The target was archaeoflavoprotein AfpA from the Asgard group.

Target sequence: MALKICWGITGAGDYLLETFNVMKEVKQKFNAKITVIISEQGVFVLKWYKMLDDIKTEFEDVRIEKGPNIPFIVGPLQTGAYKFFFVSPLSGNSTAKAAYGIADSLITNAIAQTMKGGIPVYVYPVDQKAGEFTTILPDGKKLNLKSRKLDLEIVEKLRKMEGIFILSHPNEIIKVVEELI

Starting antibody Fv, with heavy (HC) and light (LC) chains each numbered sequentially: VH: DVQLQESGPSLVKPSQTLSLTCSVTGDDVRRTKGSWIRKFPGNRLEYMGYVFLPRNPHYNPSLKSRISITRDTSKNQYYLDLNSVTTEDTATYYCANRGGKYWGQGTLVTVSA VL: DIVLTQSPATLSVTPGNSVSLSCRASQSIGKLLHWYQQKSHESPRLLIKFATTLLSGIPSRFSGSGSGTDFTLSINSVETEDFGMYFCQQKSSLPLTFGGGTKLEIK

Predicted structure:
Amino acid sequence: MALKICWGITGAGDYLLETFNVMKEVKQKFNAKITVIISEQGVFVLKWYKMLDDIKTEFEDVRIEKGPNIPFIVGPLQTGAYKFFFVSPLSGNSTAKAAYGIADSLITNAIAQTMKGGIPVYVYPVDQKAGEFTTILPDGKKLNLKSRKLDLEIVEKLRKMEGIFILSHPNEIIKVVEELI
Amino acid sequence: DVQLQESGPSLVKPSQTLSLTCSVTGDDVRRTKGSWIRKFPGNRLEYMGYVFLPRNPHYNPSLKSRISITRDTSKNQYYLDLNSVTTEDTATYYCANRGGKYWGQGTLVTVSA
Amino acid sequence: DIVLTQSPATLSVTPGNSVSLSCRASQSIGKLLHWYQQKSHESPRLLIKFATTLLSGIPSRFSGSGSGTDFTLSINSVETEDFGMYFCQQKSSLPLTFGGGTKLEIK
Repeated sequence: MALKICWGITGAGDYLLETFNVMKEVKQKFNAKITVIISEQGVFVLKWYKMLDDIKTEFEDVRIEKGPNIPFIVGPLQTGAYKFFFVSPLSGNSTAKAAYGIADSLITNAIAQTMKGGIPVYVYPVDQKAGEFTTILPDGKKLNLKSRKLDLEIVEKLRKMEGIFILSHPNEIIKVVEELI
Repeated sequence: DVQLQESGPSLVKPSQTLSLTCSVTGDDVRRTKGSWIRKFPGNRLEYMGYVFLPRNPHYNPSLKSRISITRDTSKNQYYLDLNSVTTEDTATYYCANRGGKYWGQGTLVTVSA
Repeated sequence: DIVLTQSPATLSVTPGNSVSLSCRASQSIGKLLHWYQQKSHESPRLLIKFATTLLSGIPSRFSGSGSGTDFTLSINSVETEDFGMYFCQQKSSLPLTFGGGTKLEIK
């Protein structure tokens, strides 16, 4: 029986190519069957990077959120039909929704319902770097960029949730699969 | 440095429950799959099962409802309980993690009247 | 359950010679096979993960090959410390299972 993995893509470009390359390697090395689920904003980003066709060519099972039509995936995720659920990249918006239990999209609902099923979710939040920057204006005044401090706080909230595992880099996906299959 | 160490009784009477502890240092049971493996006389290895987050462990069907594998994250330990033992459960018991990269030293448990 | 059949059961070799140990799976497991060494009174030691990947610290005279149902552990120029039991383990399907082992002994 083949190893089944679900890969979620949200609307961020950070490490998108790296994650794609890692997921190809996982498919080949482990003979894995990978279902790709893509948020509406994820589709936009993939088209902008000209990667949507590459994903559809490489992976047989690609499911796309399109307005009110949300692909069926939650039942299989929640019951453990997939051995792993990776979400990379996880956009800042989706990170915030996940941390605060807002499940109004394909990916955020998939995260929430998988966690309710007691199934671990592995995420790569794009805004996890220590990025509290103070910018000094030409007149000497400091500008504190609160959105970056807030982003770090939100990631930390998500890190503390049971069943959520933060990836520091998409290359960790290989190690997770190797150690947990 | 990751180290695992099994502890528990070396002698258990038939029909009793065999209870073993795996103490882990240098690693975190919250982030690792803790496995139990036993080696019978005659060098046969049997994978008994594992525990990992979430709280639903997997057990070898051959052990059915006799086995329980649990963990305590505050003590950083894994546990094995095997109910209703018989002499056929005499074996060396190992805990392991990280896909088999780290093993405890093993503990011989004899089931004898 | 996936059955792993290791052959031969015992392999006698003179140090310096090369050997190959066989593990055959009852169904395809891709490359999801580990090789362990176990010496007397020691715990199993993982040598090869996922059929071909040598763990750090394992001598380069050890190598693994195979995919699907047929797997081989090779030891080039056997040294005296290599004698002991060798087990394969599949990671493709639960329950995880081990082969019956090959005893490598001095000829």

All structures and outcomes were predicted by computation, and none was measured in a laboratory.

## Trial 1: LC L32S

With LC L32S, the binder was predicted to be outperformed by the starting design. L32, in CDR-L1, had grazed target F30 and I181, and the serine variant could not be placed reliably on the target. A small polar residue probably covered this hydrophobic patch poorly.

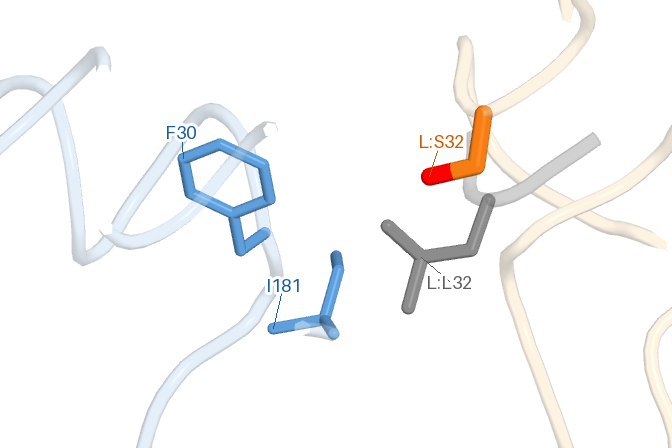
LC L32S beside target F30 and I181, with the old side chain gray, the new one orange and target residues blue. Only one of the repeated predictions is pictured each time, with dashes for its possible hydrogen bonds; the text follows the consensus of the predictions, so the two can differ.

## Trial 2: HC P54Y and R98H

HC P54Y with R98H weakened predicted binding relative to the best design so far. P54, in CDR-H2, had made no consistent contact, whereas R98, in CDR-H3, had lain against target E179 and formed a salt bridge with it. The variant's binding mode was uncertain. Histidine, shorter and mostly neutral, would replace that bridge poorly, although the two substitutions' effects could not be separated.

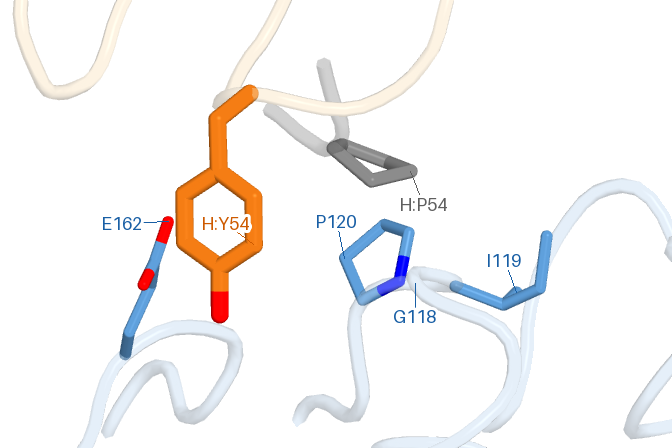
HC P54Y, superimposed on the earlier design's pose, with target G118, I119, P120 and E162.

## Trial 3: HC F52S

Predicted binding strength for HC F52S was lower than for the best design so far. The CDR-H2 phenylalanine had rested on target P120 and L180, and no dependable complex emerged with serine. Losing the ring presumably left these nonpolar residues without a partner.

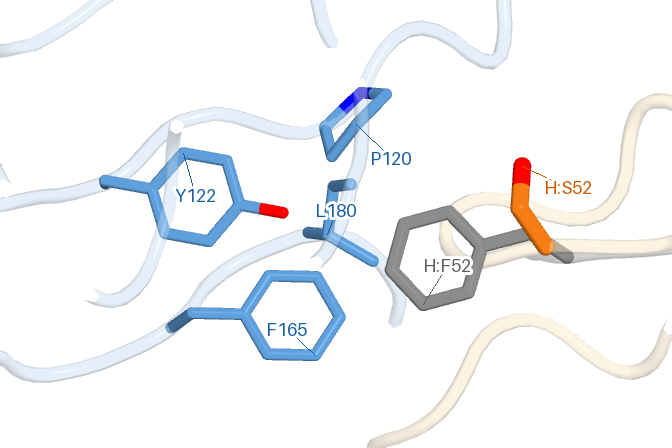
HC F52S, superimposed on the earlier design's pose, with target P120, Y122, F165 and L180.

## Trial 4: HC F52V and G99I

For HC F52V with G99I, the computed affinity declined. F52 had covered target P120 and L180, while G99, in CDR-H3, had only brushed E179. The variant's placement was unresolved. Valine may have been too short despite being hydrophobic, or isoleucine may have crowded the loop.

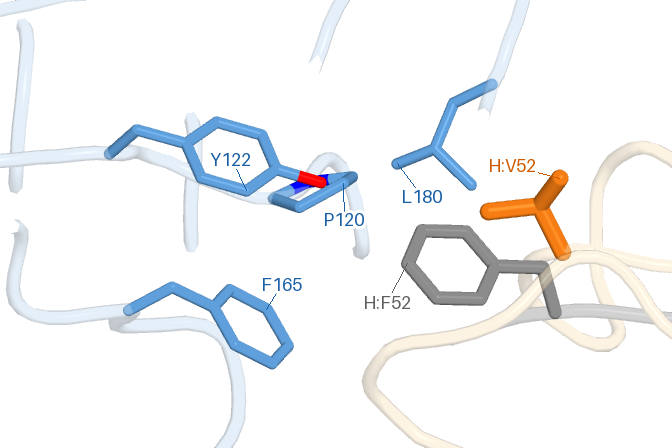
HC F52V with target P120, Y122, F165 and L180.

## Trial 5: HC retained, LC F50N

LC F50N left the best design so far as the better predicted binder. F50, in CDR-L2, had nestled against target K29, F30, E178 and I181, whereas the asparagine variant found no well-defined position. A small amide was probably a poor match for a site that includes aromatic and aliphatic side chains.

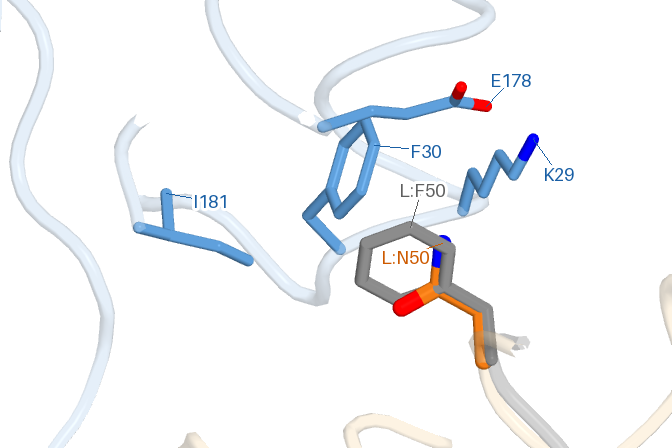
LC F50N, superimposed on the earlier design's pose, with target K29, F30, E178 and I181.

## Trial 6: LC F50Y

With LC F50Y, modelled binding deteriorated versus the best design so far. Tyrosine preserved the ring that had met target K29, F30, E178 and I181, yet the complex could not be modelled with confidence. Aromaticity alone seemed insufficient, perhaps because the added hydroxyl lacked room or a hydrogen-bond partner.

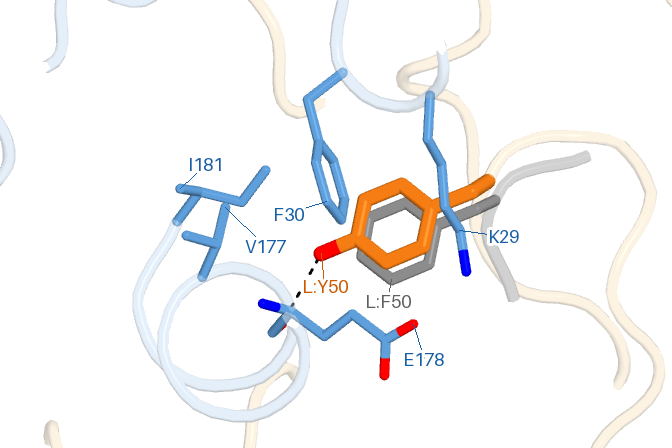
LC F50Y with target K29, F30, V177, E178 and I181.

## Trial 7: HC P54A

Predicted binding strength for HC P54A was about level with the best design so far. Proline had made no lasting contact, and alanine only skimmed target G118, suggesting that the proline ring was dispensable here. The substitution was not carried forward.

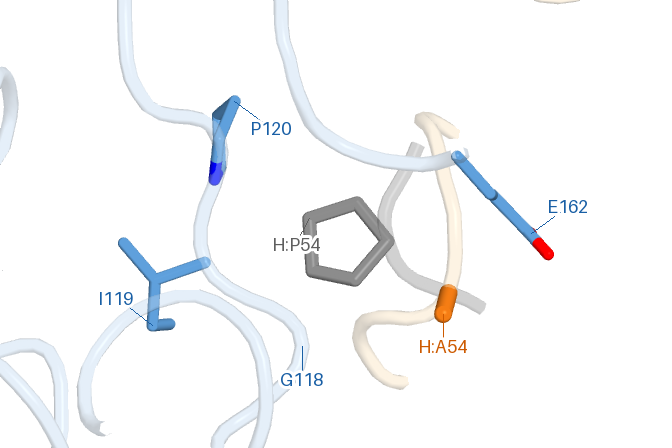
HC P54A with target G118, I119, P120 and E162.

## Trial 8: HC R98N

For HC R98N, the expected affinity fell. Asparagine has neither the reach nor the charge with which arginine had engaged target E179, and the variant had no reliable docked arrangement. This single substitution supported a role for the salt bridge, and the starting design remained the best so far.

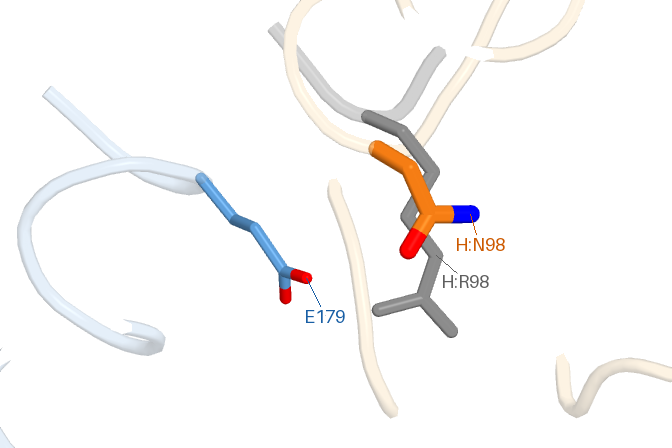
HC R98N with target E179.

## Trial 9: HC H58F

HC H58F was predicted to outperform the best design so far by a large margin, and it was carried forward. Neither histidine nor phenylalanine at this CDR-H2 position touched the target consistently. Nearby, however, HC R55 gained a hydrogen bond to the backbone of target K116, and HC N56 bonded to the backbone of G117 and G118. The phenylalanine may have acted indirectly, settling the loop so that its polar side chains met the target's main chain.

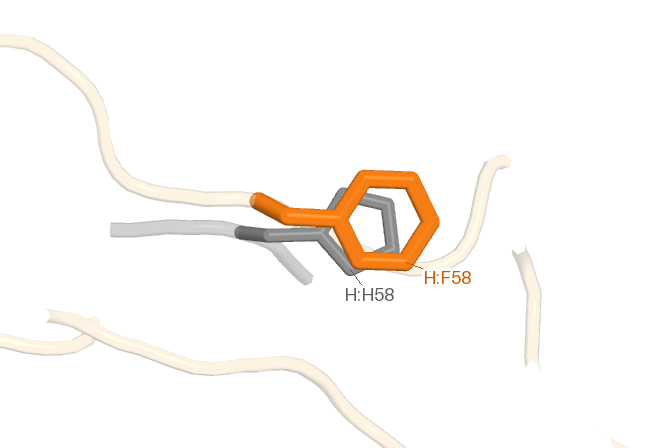
HC H58F, with no target residue close enough to be drawn.

## Trial 10: HC N56Y

With HC N56Y, predicted binding worsened against the best design so far, which now contained H58F. Asparagine had hydrogen-bonded to the backbone of target G117 and G118. Tyrosine kept the bond to G117 and lay against G118 and I119, but lost the bond to G118. The added surface contact apparently did not compensate for the fit of a compact amide.

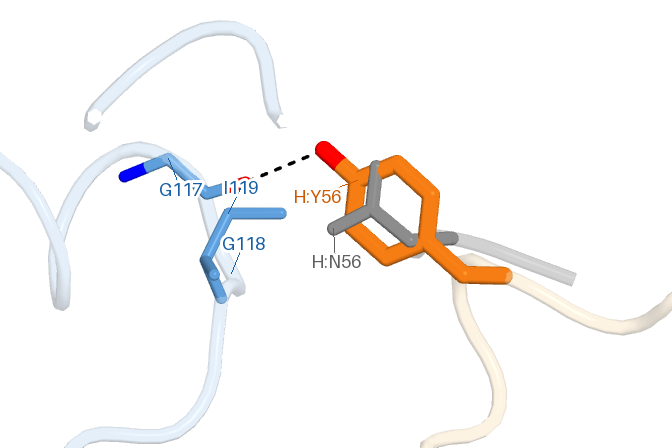
HC N56Y with target G117, G118 and I119.

## Trial 11: LC F50Y

Computed binding strength for LC F50Y, now in the H58F background, was far lower than for the best design so far. Phenylalanine had still contacted target K29, F30, E178 and I181, and tyrosine again gave no trustworthy complex. The heavy-chain change had evidently not made the hydroxyl acceptable.

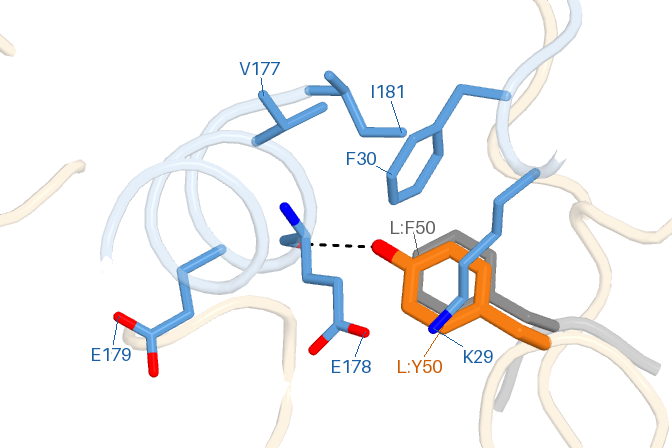
LC F50Y with target K29, F30, V177, E178, E179 and I181.

## Trial 12: HC R31S and L53G

For HC R31S with L53G, the predicted affinity dropped sharply. In the best design so far, R31 in CDR-H1 had leaned on target F165, and L53 in CDR-H2 on P120. The variant lacked a settled binding mode. Both substitutions removed bulk from nonpolar target residues, and glycine may also have loosened the loop, but neither was tested alone.

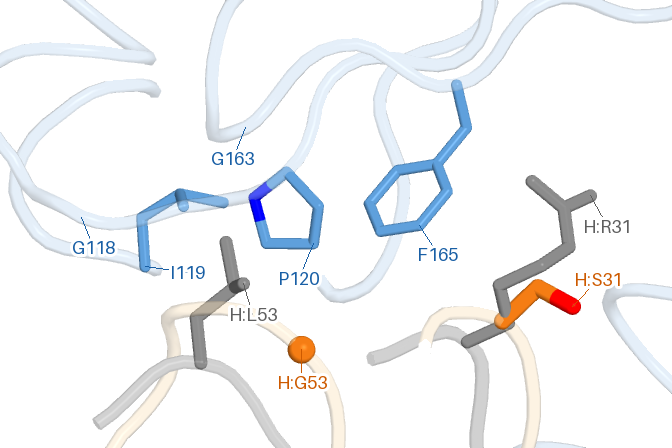
HC L53G and R31S with target G118, I119, P120, G163 and F165.

## Trial 13: HC R98W and G99H

HC R98W with G99H was modelled as a weaker binder than the best design so far. Tryptophan gave up the salt bridge to target E179, instead contacting L180 and I181 and hydrogen-bonding to their backbone. Histidine lay against E179 but lost the main-chain hydrogen bond that G99 had made with it. LC L32 also lost contact with target F30, and LC F50 with K29. Together, the larger side chains seemed to shift the binder at the expense of existing interactions.

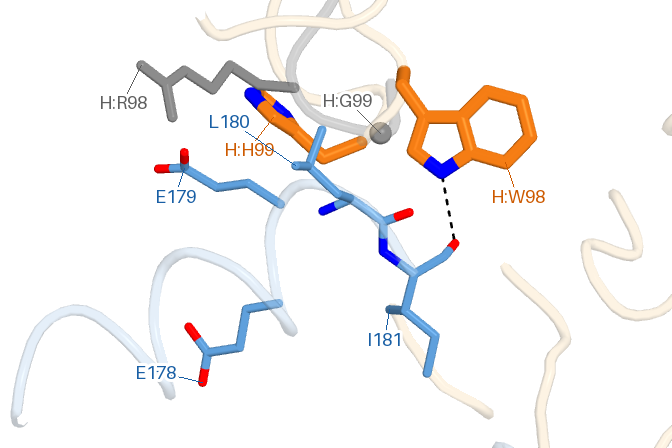
HC R98W and G99H, with the old binder superimposed on the new pose, beside target E178, E179, L180 and I181.

## Trial 14: LC L32I and F50L

With LC L32I and F50L, expected binding deteriorated versus the best design so far. I32 kept leucine's contact with target F30 and added I181, while L50 retained K29, F30 and E178 but no longer reached I181. HC L53 gained contacts with target I119 and G163. These exchanges did not clearly explain the decline, although leucine may have filled the site less well than phenylalanine.

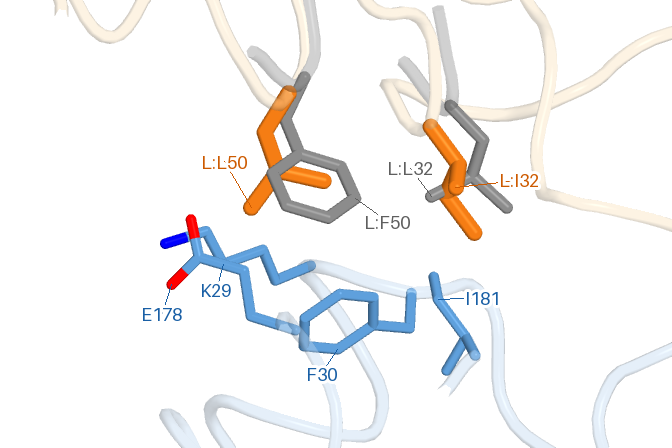
LC F50L and L32I with target K29, F30, E178 and I181.

## Trial 15: HC G34L and LC L96G

Predicted binding strength for HC G34L with LC L96G was higher than for the best design so far, and both were carried forward. Position 34, in CDR-H1, made no persistent target contact before or after, and glycine at 96, in CDR-L3, gave up a marginal contact with target I181. Elsewhere, HC Y50 gained a hydrogen bond to target K83. Adding bulk in one chain while removing it from the other may have adjusted the binding surface, but neither substitution could be credited individually.

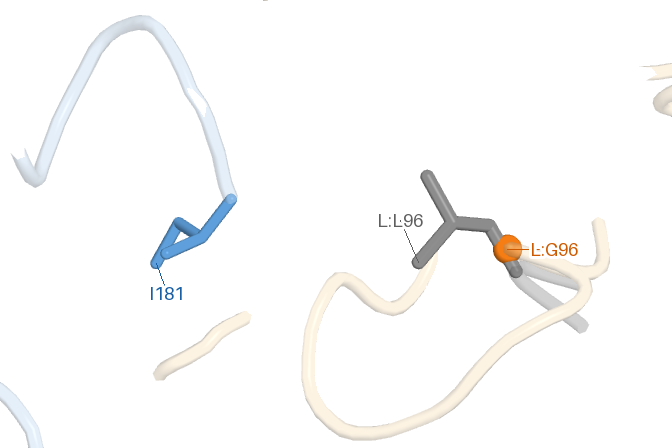
LC L96G with target I181.

## Trial 16: HC N56Y

For HC N56Y in this updated background, the modelled affinity declined steeply. Tyrosine replaced asparagine's hydrogen bonds to target G117 and G118 with surface contact, and bonded to the K116 backbone instead. Hydrogen bonds were also lost from HC R55 to target K116, HC Y50 to K83, and HC K33 to I181. HC L53 newly touched G118, and HC R98 met L180 and bonded to the I181 backbone, but these gains apparently did not offset the disrupted polar network.

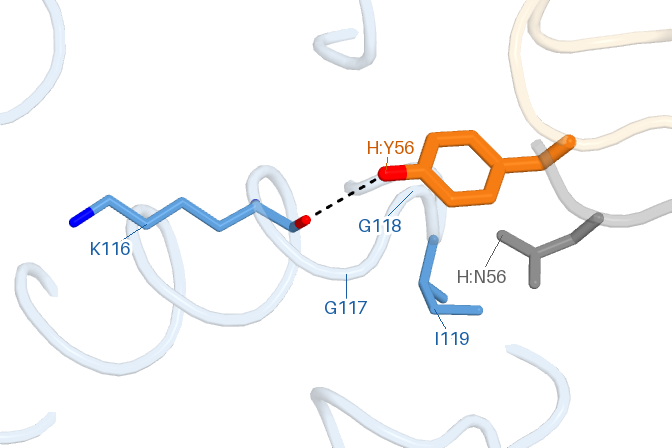
HC N56Y with target K116, G117, G118 and I119.

## The final design and the target's preferences

The best design overall combined HC G34L, HC H58F and LC L96G. It was predicted to bind far better than the starting design, with moderate confidence in the modelled interface.

Final sequence: VH: DVQLQESGPSLVKPSQTLSLTCSVTGDDVRRTKLSWIRKFPGNRLEYMGYVFLPRNPFYNPSLKSRISITRDTSKNQYYLDLNSVTTEDTATYYCANRGGKYWGQGTLVTVSA VL: DIVLTQSPATLSVTPGNSVSLSCRASQSIGKLLHWYQQKSHESPRLLIKFATTLLSGIPSRFSGSGSGTDFTLSINSVETEDFGMYFCQQKSSLPGTFGGGTKLEIK

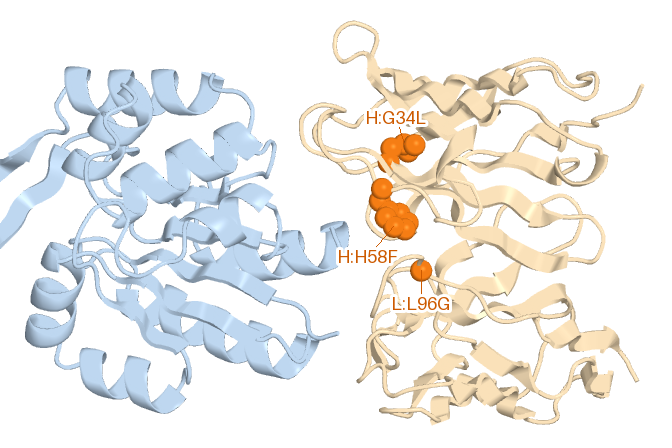
The whole final complex, with the target pale blue, the binder pale orange and side chains that differ from the start as orange spheres.

The predictions favored hydrophobic cover around the target's C-terminal helix and neighbouring residues. LC F50 met K29, F30, E178 and I181, with LC L32 beside F30. HC F52 covered P120, F165 and L180, flanked by HC L53 on P120 and HC R31 on F165.

Around these patches, the models favored positive charge opposite the acidic residues, with HC R98 pairing with E179 and LC K49 with E178. Exposed target backbone took hydrogen bonds from HC R55 at K116, HC N56 at G117 and G118, HC K33 at L180 and I181, and LC K91 at I181, while HC Y50 bonded to K83. The lysines and HC Y50 were never varied, so their importance was inferred from contacts alone.

The predictions argued against shrinking either phenylalanine, adding a hydroxyl at LC 50, placing serine at LC 32, removing the charge at HC 98 or replacing the compact amide at HC 56 with tyrosine. They favored keeping these contact residues and varying the supporting positions, since the retained substitutions all lay where the binder had little or no direct contact with the target.